The target is NsrR, a bacterial helix-turn-helix repressor that senses nitric oxide.

Target sequence: MRLTSFTDYGLRVLMRLAGAPERAFSTTDLAAEFGVSRHHLAKVVSVLAAAGLLETRRGGGGGAMLARPAETIRIGDVVALLESDQAVVECFAPGGHGCTLMPGCRLKSRLAHAEAAFIADLNRSTLADCTYRPDTV

The starting design, an 83-residue minibinder: GEDDDENGWVVNWRYRGRNYRLRLPKRGSRSDLKLGLRVARFHRSQMRWYIQEAKSKKDKRQFKKAYRRFSRIIRKLKKLLRQ

Backbone model:
């Protein structure tokens, strides 16, 4: 299974912020560090801010900071948040129209269960277990 | 709750001595409401973990209360998005 780039960068942002919880990071500096467009990263930051996972500051010297202690943030739930509106919505919504016989739903049910197991496994870890600190070592 | 207004629902909880506050949209664009639904689902799932981890009856009760409130907000957002 492969996560979208949106989710990948969302996790990277959170890990970087968790490694320096007292520091505000500009979107420009984070985008340069990760080698991605500022526009793409700004969308990621917006979703994370709306979820209350980070807070942003206006003006010069502004940036993003982690809004909650890293140990309160489960990784699987972050992935589920960031992967919303993916294949599950499109794939299962159209497939549910007229094909809901029990034998016809076995693959759909198996895929949903596997996805839930993937998220449940990631939820055994918190962001605190995955923080990045460039000055550590 | 008490801090709700015409534009949003507010959910509060206390975890390890810190107070947390979340506002979810009652109105806005379809994309705003969809994001609100994603956020509400995220936090409801977080409350399930907090319930399992809670060591006191007081904490467990507050997290169960928050879980139920997120569930009600999710139902309301789903209804708004079906229109």
């Amino acid at each position: 299974m492969r996560l979208t780039s949106f989710t990948d960068y969302g996790l990277r942002v959170l890990m970087r912020l968790a490694g320096a919880p007292e520091r505000a990071f500009s979107t420009t500096d984070l985008a340069a560090e990760f080698g991605v467009s500022r526009h793409h990263l700004a969308k990621v930051v917006s979703v994370l801010a709306a979820a209350g996972l980070l807070e942003t500051r206006r003006g010069g010297g502004g940036g993003a900071m982690l809004a909650r202690p890293a140990e309160t943030i489960r990784i699987g739930d972050v992935v589920a948040l960031l992967e919303s509106d993916q294949a599950v919505v499109e794939c299962f919504a159209p497939g549910g129209h007229g094909c809901t016989l029990m034998p016809g739903c076995r693959l759909k049910s198996r895929l949903a269960h596997a996805e839930a197991a993937f998220i449940a496994d990631l939820n055994r870890s918190t962001l605190a277990d995955c923080t990045y600190r460039p000055d550590t070592v | 709750g008490e801090d709700d207004d015409e534009n949003g629902w507010v959910v509060n909880w206390r975890y390890r001595g810190r107070n947390y506050r979340l506002r979810l949209p009652k109105r806005g664009s379809r994309s705003d409401l969809k994001l609100g639904l994603r956020v509400a689902r995220f936090h409801r799932s977080q409350m399930r973990w907090y319930i399992q981890e809670a060591k006191s009856k007081k904490d467990k009760r507050q997290f169960k209360k928050a879980y139920r409130r997120f569930s009600r907000i999710i139902r309301k957002l789903k209804k708004l998005l079906r229109q």

The site on the target combines a hydrophobic helical patch (V47, A50, A51, V78, L81), the neighboring L53 and acidic D77, and loops carrying R68, E71, T72, R74 and S84. The binder lays its first helix across this surface, with F42 on the patch, while two strands and their connecting loop meet target residues 68 to 72.

All structures and binding outcomes here are computed predictions, not measurements. Each candidate is compared with the working design, the best so far, which changes only when a candidate beats it.

Predicted affinity after R38T is reduced. In the binder's helix, R38 hydrogen-bonds to target S84 and the backbone of L81. Threonine touches both and keeps the S84 bond, but gives up the backbone bond and the positive charge, which may account for the loss.

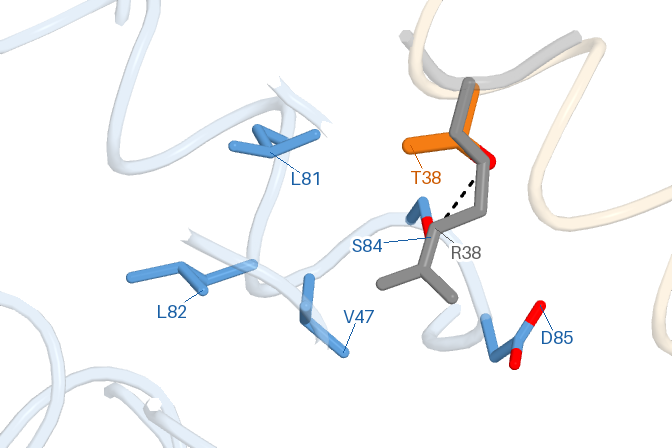
R38T near target L81, S84 and D85, with the old side chain gray, the new one orange and target residues blue. These views use one predicted model apiece and draw its polar contacts as dashes; a bond that most other predictions lack is treated as absent in the text.

L35V is likely a setback. Binder L35 rests against target V47 and A50, whereas the shorter valine only grazes A50. Binder R38 and W49 gain polar contacts, but these apparently do not repay the lost hydrophobic packing.

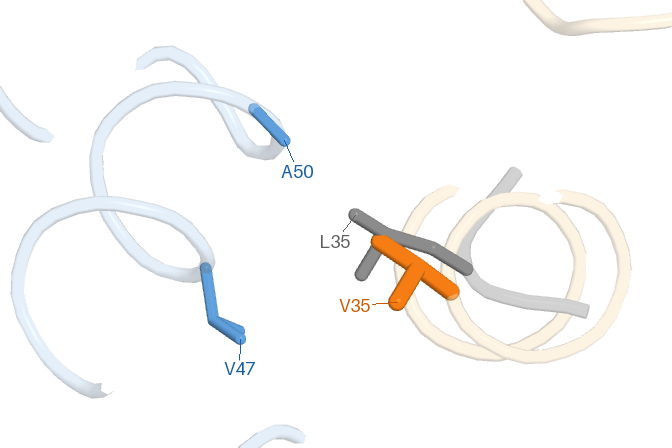
L35V beside target V47 and A50.

The R38V variant is predicted to engage the target far less strongly than the working design. Arginine's contacts with target L81 and S84 give way to a complex that cannot be placed reliably. Valine resembles threonine without its hydroxyl, so a polar group seems to matter here.

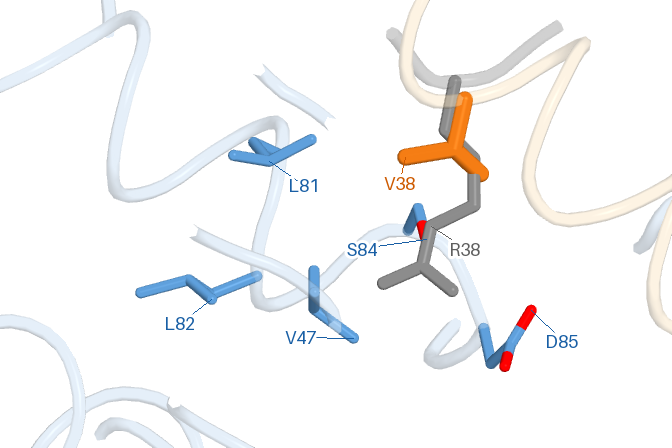
R38V near target L81, S84 and D85.

With R38L, the binder is expected to bind much more loosely. Leucine still touches target S84 but forms neither of arginine's hydrogen bonds, and binder L35 slips off target V47. Hydrophobic bulk appears a poor replacement at this polar edge of the site.

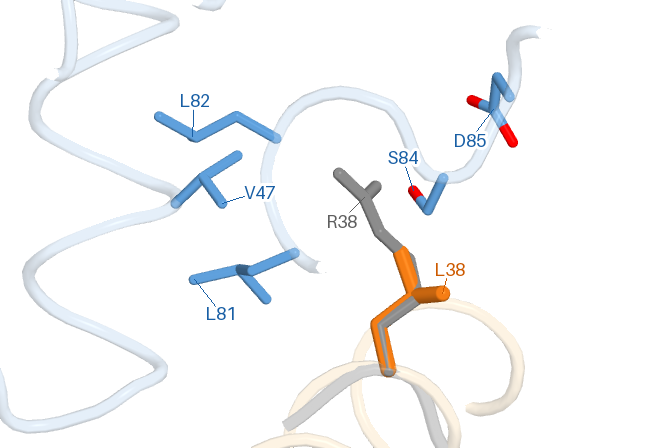
R38L near target L81, S84 and D85.

R18Q+V39D is probably far looser than the working design. Binder R18, on the second strand, lay against target P69, and V39, in the helix, against A51. The variant has no dependable binding position. Burying an aspartate against alanine is plausibly costly, but the two substitutions cannot be judged separately.

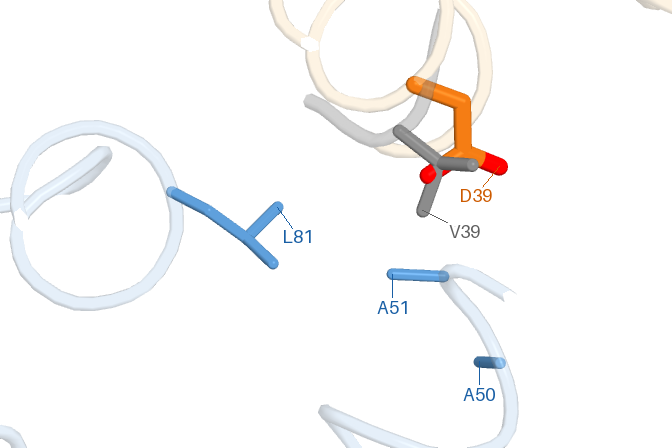
V39D near target A50, A51 and L81.

Y15L raises predicted affinity. On the binder's first strand, tyrosine and leucine both pack against target T72. The smaller, nonaromatic side chain may fit more comfortably, though the contacts do not explain the gain. Y15L enters the working design.

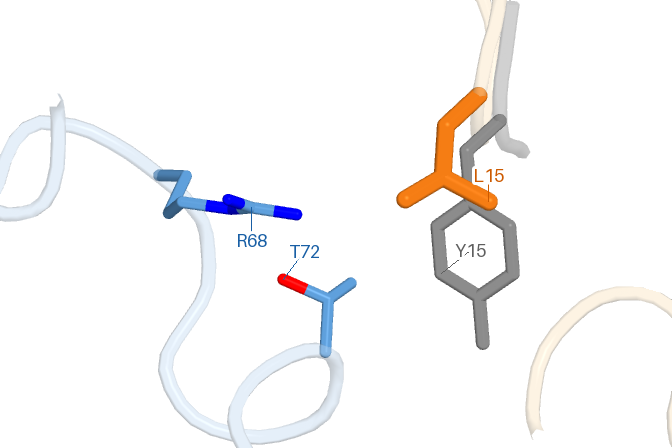
Y15L beside target R68 and T72.

Computed affinity after Y50S is essentially unchanged. In the working design, Y50 of the binder's helix leans on target T72 and hydrogen-bonds to its backbone, while serine makes no lasting contact. A visible contact can evidently contribute little. Tyrosine stays.

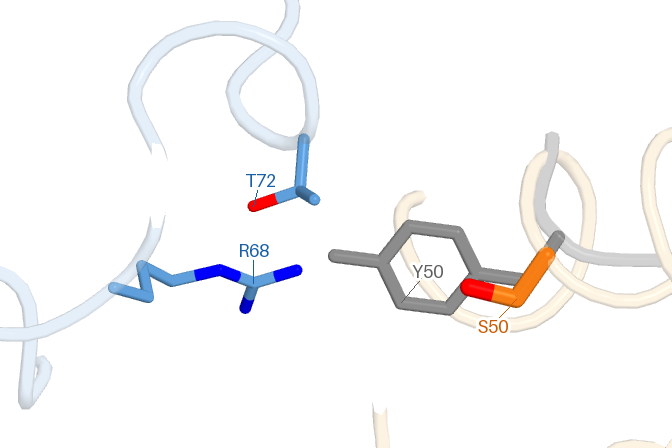
Y50S near target R68 and T72.

W49K is likely a major setback. The tryptophan in the binder's helix packs against target R74 and N123, and lysine keeps only R74. Small packing changes follow elsewhere. Replacing a broad ring with a positive chain beside an arginine probably costs surface and adds repulsion.

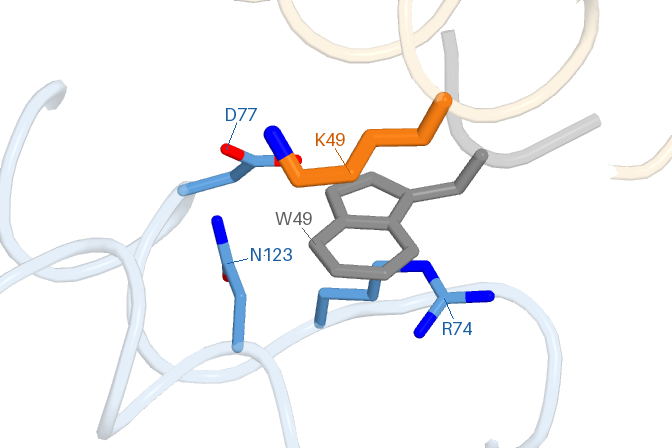
W49K near target R74, D77 and N123.

The D3E+R38K variant is predicted to engage the target more strongly. Binder position 3, in a loop, makes no stable target contact either way. Lysine 38 stays against target S84 and trades arginine's bond to the L81 backbone for a salt bridge with D85. Meanwhile binder W49 shifts from target N123 to T72 and T126, binder S45 gains a bond to target R74, and binder E53 loses its salt bridge to that arginine. The D85 pairing is an attractive explanation, but neither substitution is tested alone. Both are carried forward.

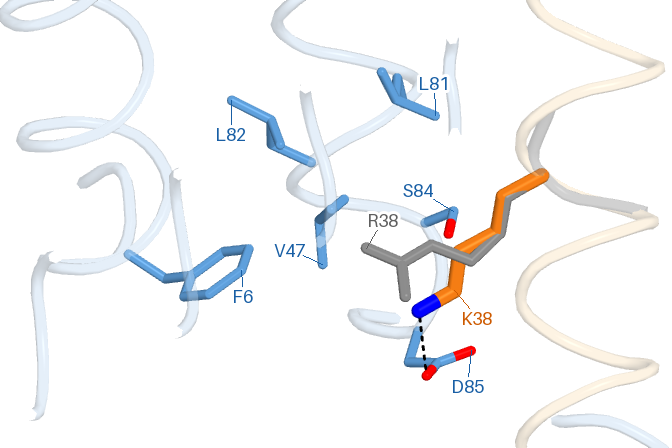
R38K near target L81, S84 and D85.

With S45K+Q46Y, the binder is expected to bind much more loosely. Both original helix residues hydrogen-bond to target D77, and S45 also bonds to R74. The model finds no convincing arrangement for the variant. Larger side chains may crowd this polar cluster, though either could be responsible.

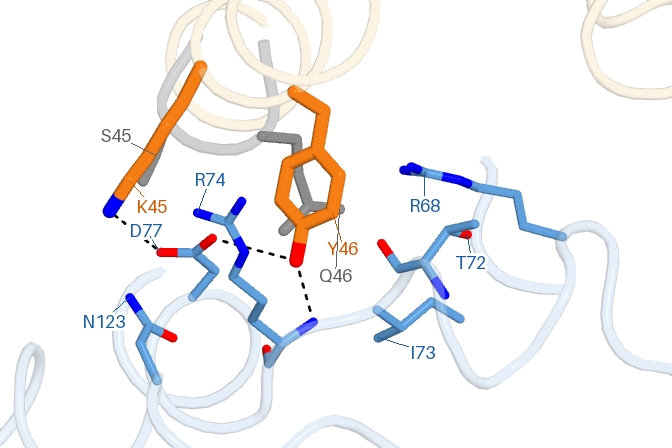
S45K+Q46Y near target R74 and D77.

L35K+S45E is probably far looser than the working design. Binder L35 by now only brushes target V47 and A50, and lysine has no consistent contact. Glutamate 45 replaces serine's bonds to target R74 and D77 with a negative charge close to D77. Repulsion is a reasonable suspect, but the lysine may share the blame.

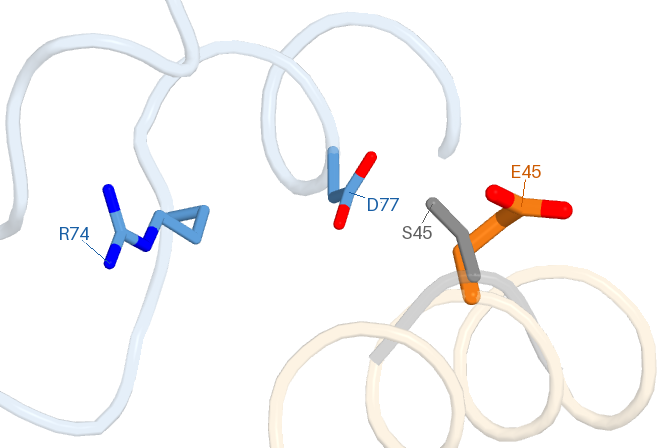
S45E beside target R74 and D77.

K38H+V39Y sharply lowers predicted affinity. Binder K38 paired with target D85 and V39 sat on A51, but the variant cannot be positioned with confidence. Histidine is shorter than lysine and mostly neutral, and tyrosine may be too large for valine's place; their effects are not separated.

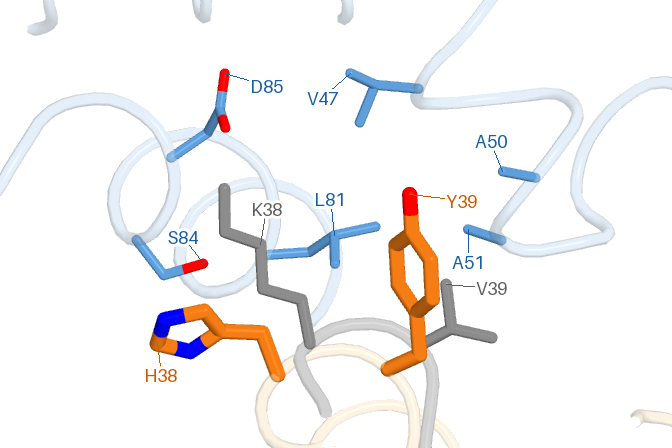
K38H+V39Y near target A51, S84 and D85.

Predicted affinity after Q46W is greatly reduced. Binder Q46 hydrogen-bonds to target D77, and with tryptophan no reliable complex emerges. This single substitution suggests that a bulky ring is unwelcome here, consistent with the earlier candidate containing Q46Y.

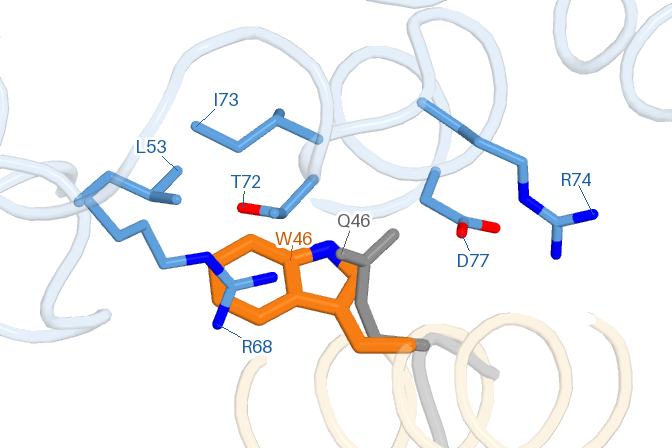
Q46W laid onto the earlier design's pose, near target R68, R74 and D77.

L15Y is likely a large setback. The restored tyrosine packs on target T72 just as leucine does, but other binder contacts disappear: R16 with target T72, S45 with R74, and W49 with T126. The ring may subtly disturb how the binder sits. Comparisons in both directions favor leucine.

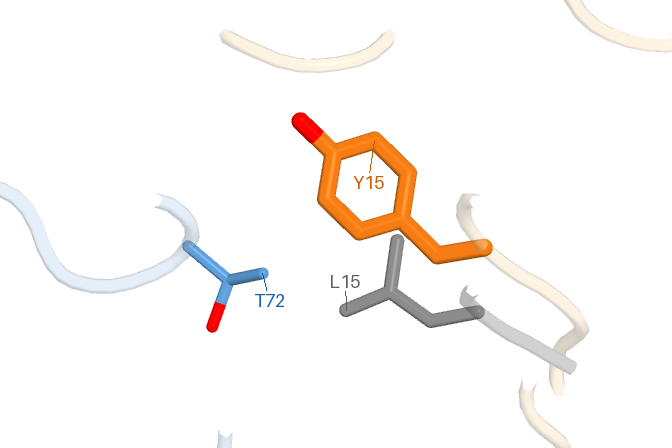
L15Y beside target T72.

The W49Y variant is predicted to engage the target about as strongly as the working design. Tryptophan covers target T72, R74 and T126, while tyrosine packs on R74 and N123 and hydrogen-bonds to the latter. Binder Q46 gains contacts as S45 loses one. Set beside W49K, this suggests that an aromatic face is what counts. Tryptophan is retained.

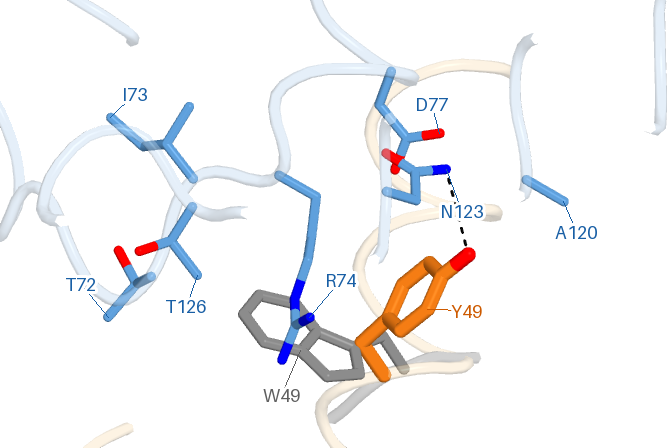
W49Y near target T72, R74, N123 and T126.

With H43N, the binder is expected to bind more tightly. In the binder's helix, asparagine preserves histidine's hydrogen bond to the backbone of target A51 and adds one to R68. An amide can donate and accept at once, which plausibly suits these two partners. Binder V39 and F42 also gain packing on target A50 and A51, respectively, although S45 loses a bond to target R74. H43N joins the working design.

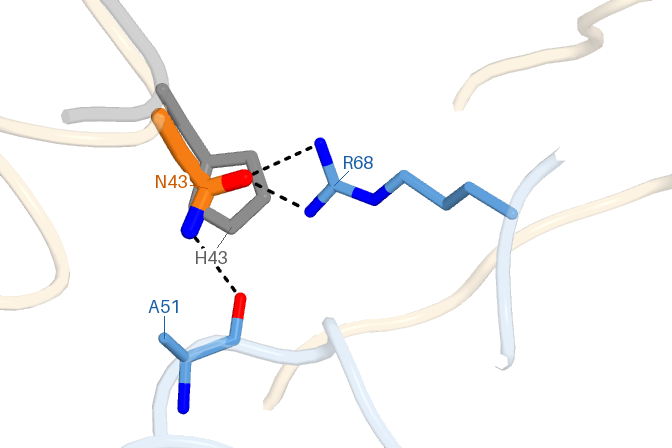
H43N with target A51 and R68.

L35I is probably indistinguishable from the working design. Binder L35 now packs on target V47, whereas isoleucine just skims A50. Valine made a similarly light contact yet fared worse in an earlier background, so contacts alone do not explain the difference; keeping leucine's size may help. Leucine remains.

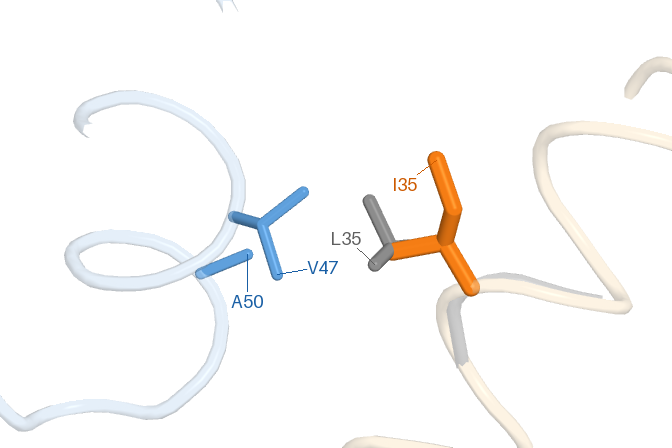
L35I beside target V47 and A50.

The best design overall carries D3E+Y15L+R38K+H43N. It is predicted to bind far better than the starting design, with a confidently modelled interface.

Its sequence: GEEDDENGWVVNWRLRGRNYRLRLPKRGSRSDLKLGLKVARFNRSQMRWYIQEAKSKKDKRQFKKAYRRFSRIIRKLKKLLRQ

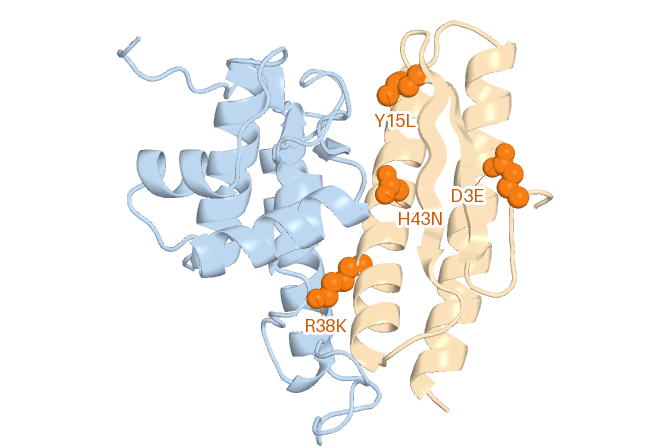
The final complex, with the target pale blue, the binder pale orange and side chains that differ from the start as orange spheres.

For this target, the predictions favor a helix with a hydrophobic center and well-placed polar neighbors. Binder F42, never varied, covers target A51, L53, D77, V78 and L81. Beside it, the favored choices are leucine or isoleucine at 35 and the compact valine at 39, although 39 is changed only in paired substitutions.

Among the polar positions, binder 38 does best with a long, positive side chain near target S84 and D85, and 43 with an amide bridging target A51 and R68. Binder S45 and Q46 supply neutral hydrogen-bond donors to target D77. Position 49 favors an aromatic ring against target R74, while 50 tolerates serine. On the first strand, leucine is preferred at 15 against target T72.

The predictions argue against valine at 35, tyrosine at 15, threonine or hydrophobic residues at 38, tryptophan at 46 and lysine at 49. With less certainty, because the evidence comes from pairs, they also discourage charge or added bulk at 39 and 45, and lysine at 35.